Swapping side chains on a minibinder for ribonuclease P protein

The target, ribonuclease P protein component from Gammaproteobacteria: MREPCRFRRTQRLLRATDFQFVFDQPCRSSDAHFTVLARANQLEWGRLGLVIARKHVRLAVARNRLKRLARESFRLNQQRLVGLDCLVLAKKGATETPNAQLLQSLARHWQYVARRCHSKKSSPPS

The starting binder, 84 residues long: DEEDEDEDEEEGLSSEERDRRADFYQAMYEAYRLFHAIARVIRGRDRRLMRRAVRVFRRKYGRGPFIYLYRRLMRIYRRALRAQ

In silico complex, binder last:
């Protein structure tokens, strides 16, 4: 099945149990802007959930900016995130940081968690 | 093309409801981190430490998230007790 560049509903973590799954045993990467969590799923695609809490990012426009940016970053990195359930948690350091730096931060996080999570299942299943 | 980001958000949830859900998941993350940290230092059946963790957990994100997470947090605690 060809993977489109679009971000589909099936690629979203929406249910509380999906979030709990990742929180229970994640690969974690963190800097001043974001915490990224990932955990291997059993799917042929990656999924993304966003956690942009008001206590860290008070303005709605700022939260919406970070949501769009995180979705864009995930879309651009989909190939390395195949088979991973990922969560992006925003920190208040992200609010005033330019987009280019935030994308660079997320790209480093994606690379790290993909390496760590795929290393744990780097052998083919079985 | 440019409309992809709006499709799912139009139908189900107000902006306020989305924000409350994000706050809830942030609280859930913090609770899991707290419980895992406590699990690393438990060297026996330290019920006092466990009770304090539960109390802090309830205070941080209220009754709703606490009820939802309680069984999973107790599983982490019991697993930690067996690992000593």
């Amino acid at each position: 099945m060809r993977e489109p560049c679009r971000f589909r509903r099936t690629q979203r973590l929406l249910r509380a149990t999906d979030f709990q799954f990742v929180f229970d045993q994640p690969c974690r990467s963190s800097d001043a802007h974001f915490t990224v969590l990932a955990r291997a799923n059993q799917l042929e695609w990656g999924r993304l959930g966003l956690v942009i809490a008001r206590k860290h990012v008070r303005l709605a426009v700022a939260r919406n900016r970070l949501k769009r940016l995180a979705r864009e970053s995930f879309r651009l990195n989909q190939q390395r995130l195949v088979g991973l359930d990922c969560l992006v948690l925003a920190k208040k350091g992200a609010t005033e940081t330019p987009n280019a730096q935030l994308l660079q931060s997320l790209a480093r996080h994606w690379q790290y968690v993909a390496r760590r999570c795929h290393s744990k299942k780097s052998s083919p299943p079985s | 093309d440019e409309e992809d980001e709006d499709e799912d958000e139009e139908e189900g949830l107000s902006s306020e409801e989305r924000d409350r859900r994000a706050d809830f998941y942030q609280a859930m993350y913090e609770a899991y981190r707290l419980f895992h940290a406590i699990a690393r230092v438990i060297r026996g059946r330290d019920r006092r430490l466990m009770r304090r963790a539960v109390r802090v957990f309830r205070r941080k994100y209220g009754r709703g998230p606490f009820i939802y997470l309680y069984r999973r947090l107790m599983r982490i605690y019991r697993r930690a007790l067996r690992a000593q």

The site combines a hydrophobic patch, including target Phe19, Phe23, Leu37, Val51 and Leu89, with many basic side chains. The binder's first helix lays Tyr25, Met28, Tyr29 and Tyr32 against the patch, while its Asp19, Asp23 and Glu30 pair with target Arg63, Arg54 and Lys55, respectively. Its third helix reaches target Gln20 and Asp24, and an acidic loop begins the chain.

All structures and binding effects here are computed, not measured. Each step makes its swaps in the running best, initially the starting binder.

Would Asp8→Glu, His36→Asn and Leu73→Ile be a gain or a loss for predicted binding? A large gain, and all three enter the running best. In the loop, Asp8 only grazes target Arg12, whereas the longer Glu8 forms a salt bridge with target Arg71. Position 36 in the first helix stays marginal, and position 73 in the third has no steady contact either way. The new charge pair plausibly helps, even as binder Tyr32 loses a hydrogen bond to target Gln20 and binder Tyr68 stops packing against it, but no swap is tested alone.

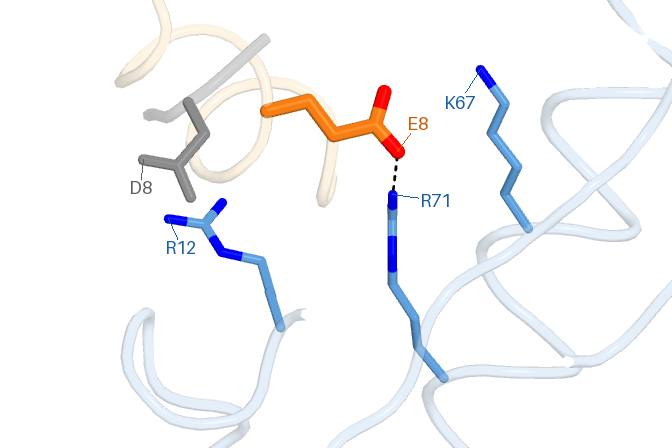
Asp8→Glu with target Arg12, Lys67 and Arg71, the old binder overlaid on the new pose, showing the old side chain in gray, the new in orange and target residues in blue. Throughout, dashed lines are the polar contacts of just the one model drawn; only those that persist from model to model count as bonds in the text.

How does modelled binding shift, if at all, with Glu10→Asp and Glu11→Phe? It shifts downward, so neither is kept. Loop residue Glu11 rests against target Leu14, but Phe11 lies against target Arg9 instead. Position 10 trades a faint touch on target Arg12 for one on Arg9, and binder Tyr68 loses a hydrogen bond to target Gln20. Rearranging the loop and removing an acid beside these arginines may both cost something.

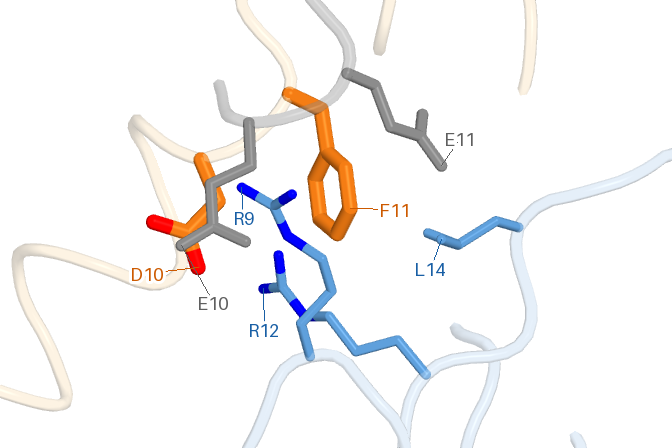
Glu10→Asp and Glu11→Phe with target Arg9, Arg12 and Leu14.

Is Asp4→Tyr with Arg72→Tyr an upgrade? No, a predicted downgrade, and the running best stands. Two salt bridges disappear, one from loop residue Asp4 to target Arg75 and one from third-helix Arg72 to target Asp24. Neutral tyrosine can replace neither charge, and the rings find little or nothing to touch. Either loss could explain the result.

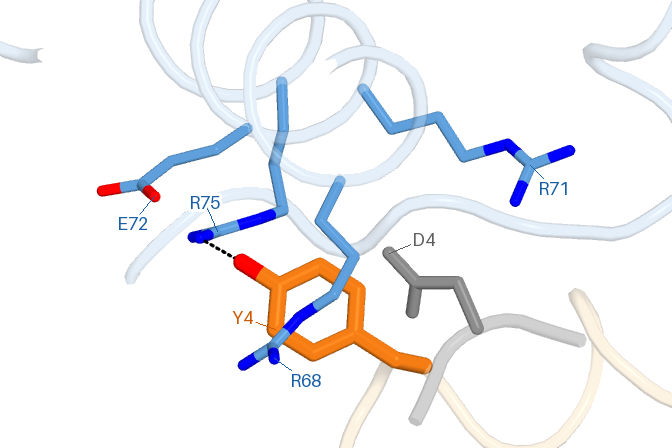
Asp4→Tyr with target Arg68, Arg71, Glu72 and Arg75.

Would Glu8→Leu with Tyr29→His be a gain or a loss? A loss in computed binding, and both are dropped. Leu8 gives up the loop's salt bridge to target Arg71. In the first helix, His29 still sits against target Phe23, Leu37 and Leu89, but lacks tyrosine's hydrogen bond to target Arg28, perhaps because it is shorter. The polar links seem to matter, though their effects cannot be separated.

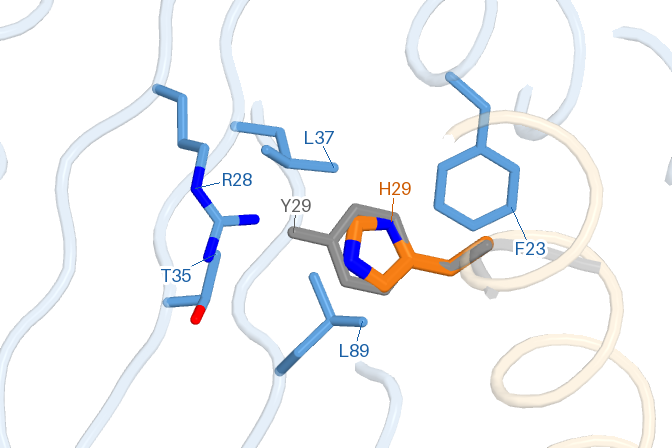
Tyr29→His with target Phe23, Arg28, Thr35, Leu37 and Leu89.

Which way, if any, does predicted binding move with Glu11→Ala and Arg20→Glu? Sharply downward, so the pair is set aside. The small Ala11 loses the loop's contact with target Leu14, while first-helix position 20 only brushes target Arg54 with either charge. The binder also shifts on the target, and its Tyr68 loses the hydrogen bond to target Gln20. The local contacts do not readily explain so large a fall.

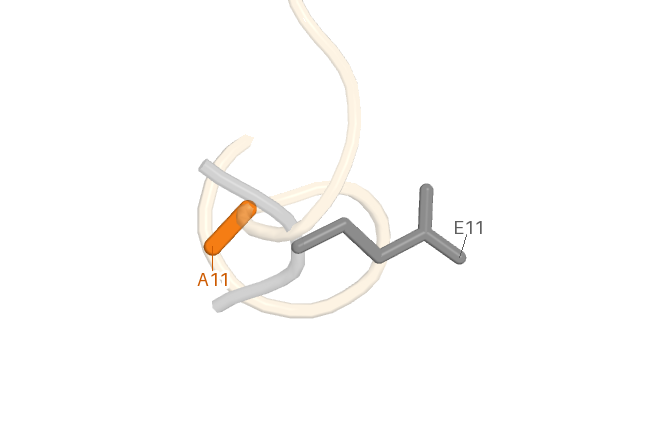
Glu11→Ala, with the old binder overlaid on the new pose and no target residue near enough to draw.

Is Asp23→Phe with Tyr25→Arg an upgrade? No, a large predicted downgrade, and it is discarded. In the running best, Asp23 holds target Arg54 through packing, a salt bridge and a backbone hydrogen bond. Tyr25 nestles against target Ala16, Phe19 and Val51 and hydrogen-bonds to that alanine's backbone. The variant cannot be placed reliably, so its contacts are unknown. Removing an acid from an arginine partner and putting a charge into a hydrophobic patch are both plausible causes.

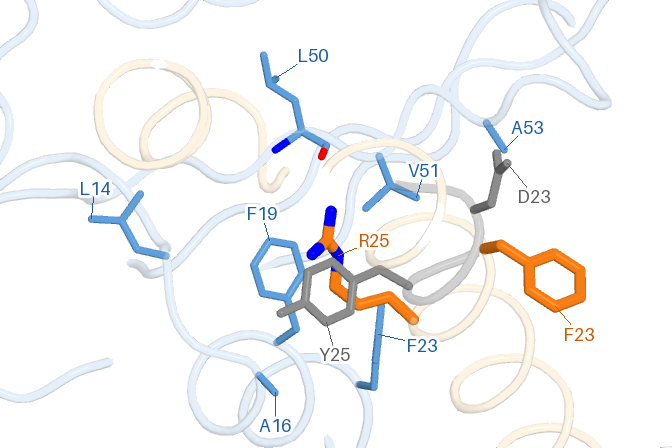
Asp23→Phe and Tyr25→Arg overlaid on the earlier pose, with target residues including Ala16, Phe19, Val51 and Ala53.

Would Glu30→Asp and Tyr32→Leu bring a gain or a loss? A large loss in modelled binding, leaving the running best unchanged. Asp30 preserves the first helix's salt bridge to target Lys55. Tyr32, however, spans target Gln20, Phe23 and Asp24, of which Leu32 reaches only the phenylalanine, and binder Tyr68 again loses its hydrogen bond. The missing broad ring is the likelier cause, although the shorter acid may contribute.

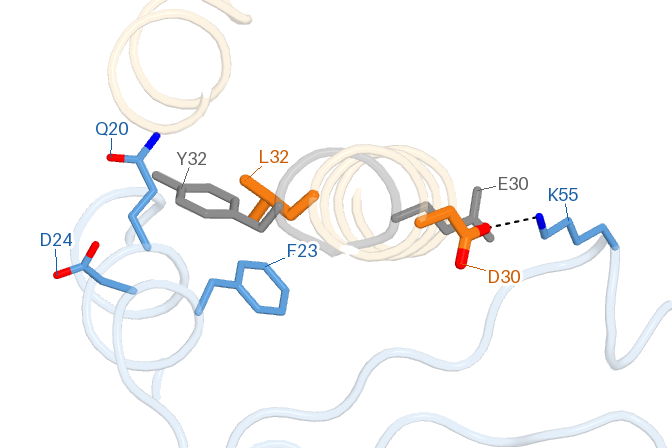
Glu30→Asp and Tyr32→Leu with target Gln20, Phe23, Asp24 and Lys55.

How does computed binding shift, if at all, with Glu11→Ala and Ala27→Asp? It shifts upward, and both join the running best. Ala11 again lets go of target Leu14. In the first helix, Ala27 has no steady partner, whereas Asp27 brings a negative charge just within reach of target Lys55, and binder Gln26 now leans on that lysine too. Better charge matching may be the benefit. Since Ala11 appears in both a gain and a large loss, the earlier fall probably involves Glu20 or that particular combination.

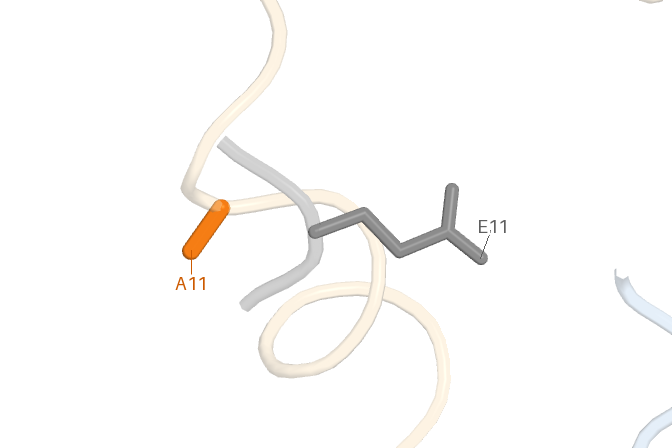
Glu11→Ala, with the earlier binder superimposed on the new pose and no target residue within drawing range.

Is Glu9→Ser with Tyr25→Leu an upgrade? No, more of a sidegrade in the prediction, and it is not adopted. Ser9 loses glutamate's packing on target Arg9 and Arg12 and its salt bridge to the former. However, binder Glu10 takes up target Arg9 and binder Glu7 pairs with target Arg71, suggesting that the loop's acids can cover for one another. Leu25 loses target Ala16 but keeps the hydrophobic contacts with target Phe19 and Val51.

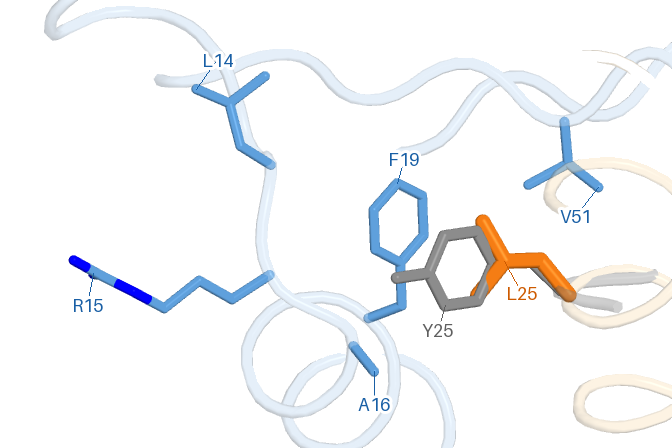
Tyr25→Leu with target Leu14, Arg15, Ala16, Phe19 and Val51.

Would Asp4→Ser and Tyr25→Phe be a gain or a loss? Neither, as predicted binding is about the same, and the running best stays. By now loop position 4 has no steady contact with either side chain. Phe25 retains the packing against target Ala16, Phe19 and Val51 without tyrosine's hydrogen bond, so the hydroxyl appears dispensable. Binder Gln26 slips off target Lys55.

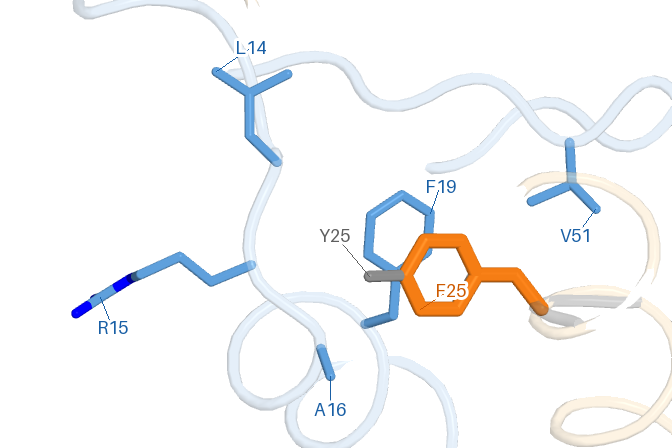
Tyr25→Phe with target Leu14, Arg15, Ala16, Phe19 and Val51.

Does modelled binding shift with Glu2→Asp, Tyr25→Leu and Phe57→Leu? Not appreciably, and none is kept. Loop position 2 and second-helix position 57 make no lasting target contact before or after. Leu25 again holds target Phe19 and Val51 while releasing Ala16. Elsewhere, binder Asn36 gains a hydrogen bond to the backbone of target Phe23, and binder Gln26 leaves target Lys55.

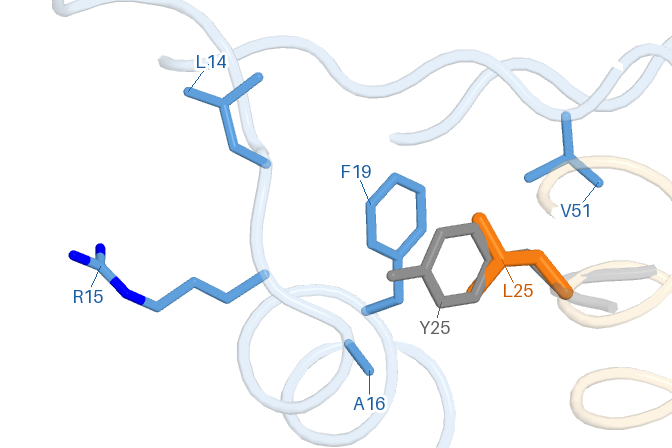
Tyr25→Leu beside target residues including Ala16, Phe19 and Val51.

Is Tyr25→Leu with Leu34→Ala an upgrade? No, a computed sidegrade, so the running best holds. Position 34 lies in the first helix but engages the target as neither leucine nor alanine. Leu25 makes the same reduced contacts as before, and binder Gln26 again parts from target Lys55. The repeated result suggests that position 25 needs hydrophobic bulk more than an aromatic ring.

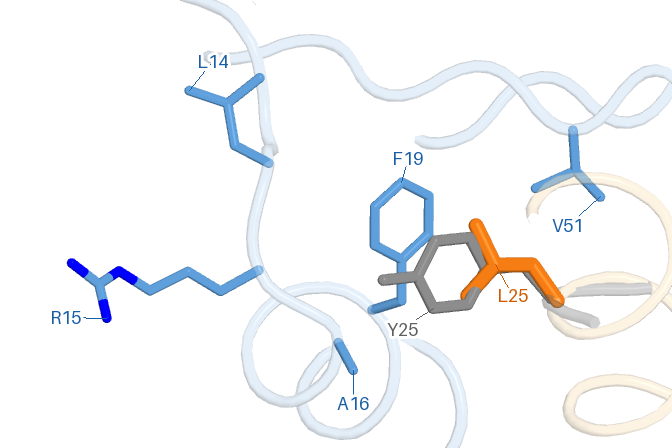
Tyr25→Leu and the target's Leu14, Arg15, Ala16, Phe19 and Val51.

Would Glu8→Lys, Glu16→Ala and Arg21→Lys be a gain or a loss? Neither one, by prediction, and they are left behind. Glu8 has no steady partner in the current running best, which may explain why Lys8, also unpaired, is tolerated. In the first helix, Ala16 gives up a salt bridge to target Arg54, while Lys21 preserves arginine's hydrogen bond to the backbone of target Leu14. The lost bridge may be redundant, since binder Asp23 also pairs with that target arginine.

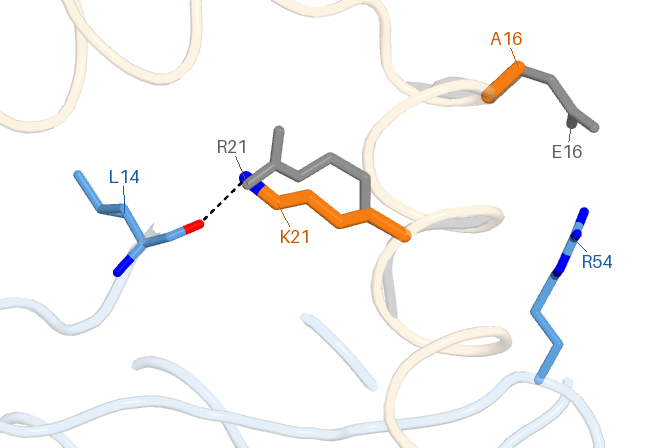
Glu16→Ala and Arg21→Lys with target Leu14 and Arg54.

How does predicted binding respond to Glu9→Trp, Tyr25→Phe and Tyr32→Met? It shifts downward, and the swaps are dropped. Trp9 only skims target Arg12 and Leu14, without glutamate's bridge to target Arg9. Phe25 keeps its packing, but Met32 holds target Phe23 and Asp24 without reaching Gln20. Binder Arg72 loses its bridge to target Asp24, while target Lys55 exchanges contact with binder Gln26 for a bridge to binder Asp27. Because Phe25 is tolerated in an earlier step, positions 9 and 32 are the stronger suspects.

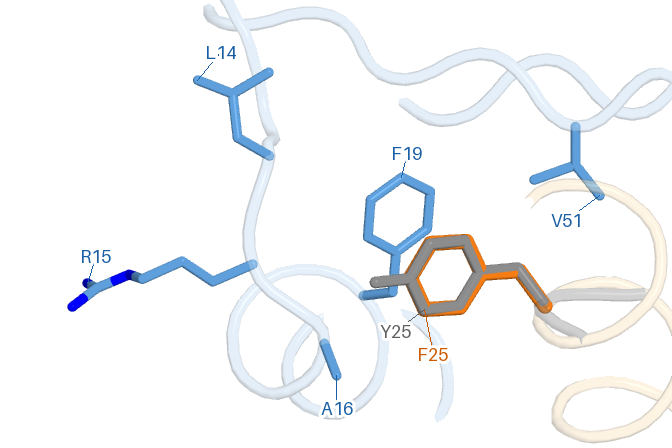
Tyr25→Phe beside target residues including Ala16, Phe19 and Val51.

Is Asp6→Leu with Tyr32→Leu an upgrade? No, a modelled downgrade, and neither is carried forward. Loop residue Asp6 packs and forms salt bridges with target Arg12 and Arg71, all of which Leu6 forfeits. Leu32 again reaches only target Phe23. Binder Gln26, Tyr68 and Arg72 lose links to target Lys55, Gln20 and Asp24, respectively, although binder Asp27 gains a bridge to the lysine. Both swaps remove contacts, so both may contribute.

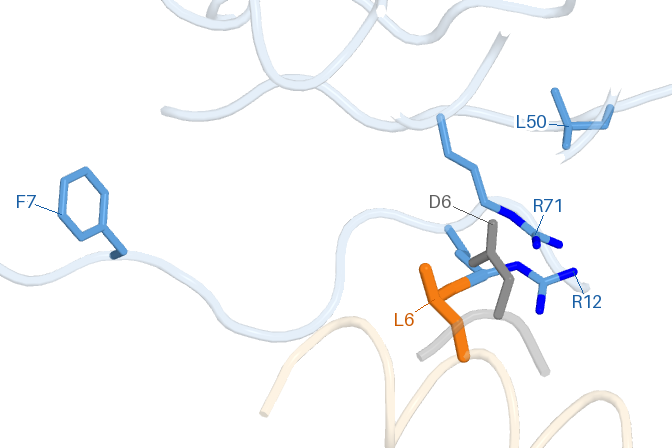
Asp6→Leu with target Phe7, Arg12, Leu50 and Arg71.

Would Asp1→Asn and Glu3→Asp be a gain or a loss? Neither, with computed binding about level, so the running best remains. At the tip of the loop, position 1 stays free of the target and position 3 gains only a glancing touch on target Arg68. Binder Gln26 loses its contact with target Lys55, apparently at little cost.

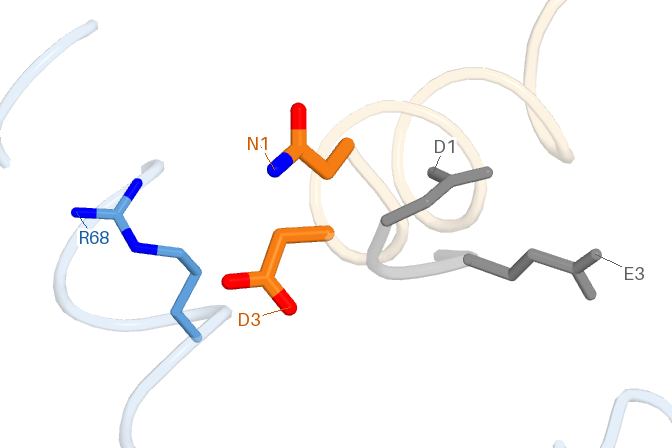
Asp1→Asn and Glu3→Asp with target Arg68, the old binder overlaid on the new pose.

How does predicted binding shift, if at all, with Glu30→Ile and Ala39→Arg? It shifts upward, and this becomes the running best. Ile30 abandons the salt bridge to target Lys55, but binder Asp27 now pairs with that lysine. Farther along the first helix, where Ala39 has no steady contact, the long, positive Arg39 forms a salt bridge with target Asp24 and a hydrogen bond to its backbone. Binder Asn36 also bonds to the backbone of target Phe23. These added links probably explain the gain, though neither swap is isolated.

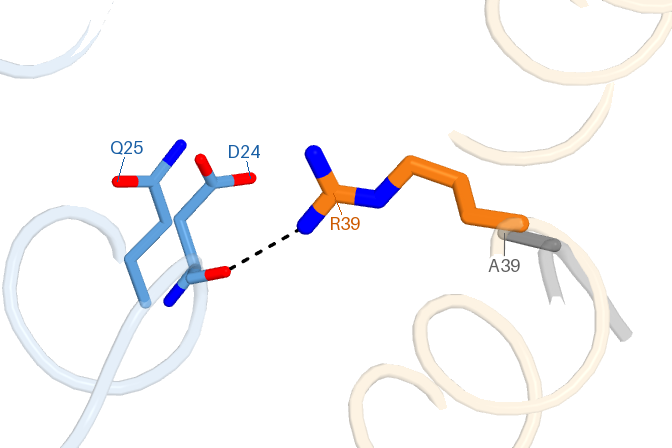
Ala39→Arg with target Asp24 and Gln25.

That design is the best overall, with a confidently modelled interface and far better predicted binding than the start. It carries Asp8→Glu, Glu11→Ala, Ala27→Asp, Glu30→Ile, His36→Asn, Ala39→Arg and Leu73→Ile.

Its sequence: DEEDEDEEEEAGLSSEERDRRADFYQDMYIAYRLFNAIRRVIRGRDRRLMRRAVRVFRRKYGRGPFIYLYRRIMRIYRRALRAQ

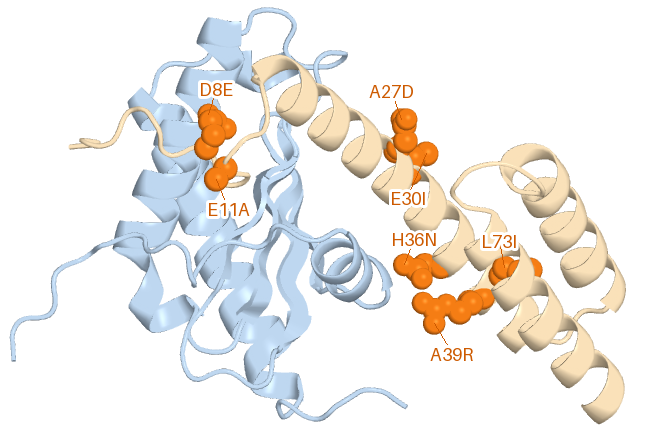
The whole final complex, with the target in pale blue, the binder in pale orange and side chains that differ from the start as orange spheres.

The predictions favor a helix that covers the target's hydrophobic patch from binder positions 25, 28, 29 and 32. Position 25 accepts tyrosine, phenylalanine or leucine against target Phe19 and Val51. Tyrosine looks preferable at 29, where it also bonds to target Arg28, and at 32, where it spans target Gln20, Phe23 and Asp24. Every step replacing Tyr32 fares worse, though always alongside other swaps.

Around that core, the predictions favor matched charges: acids at binder positions 19, 23 and 27 for target Arg63, Arg54 and Lys55, and an acidic loop whose pairings with target arginines can vary. Acidic target Asp24 instead suits arginines at binder positions 39 and 72, with binder Asn36 bonding to the backbone nearby. The changes they suggest avoiding are a charge at binder position 25, an acid at 20, smaller side chains at 29 or 32, and hydrophobic replacements for salt-bridging residues when no neighbor can take over the pairing.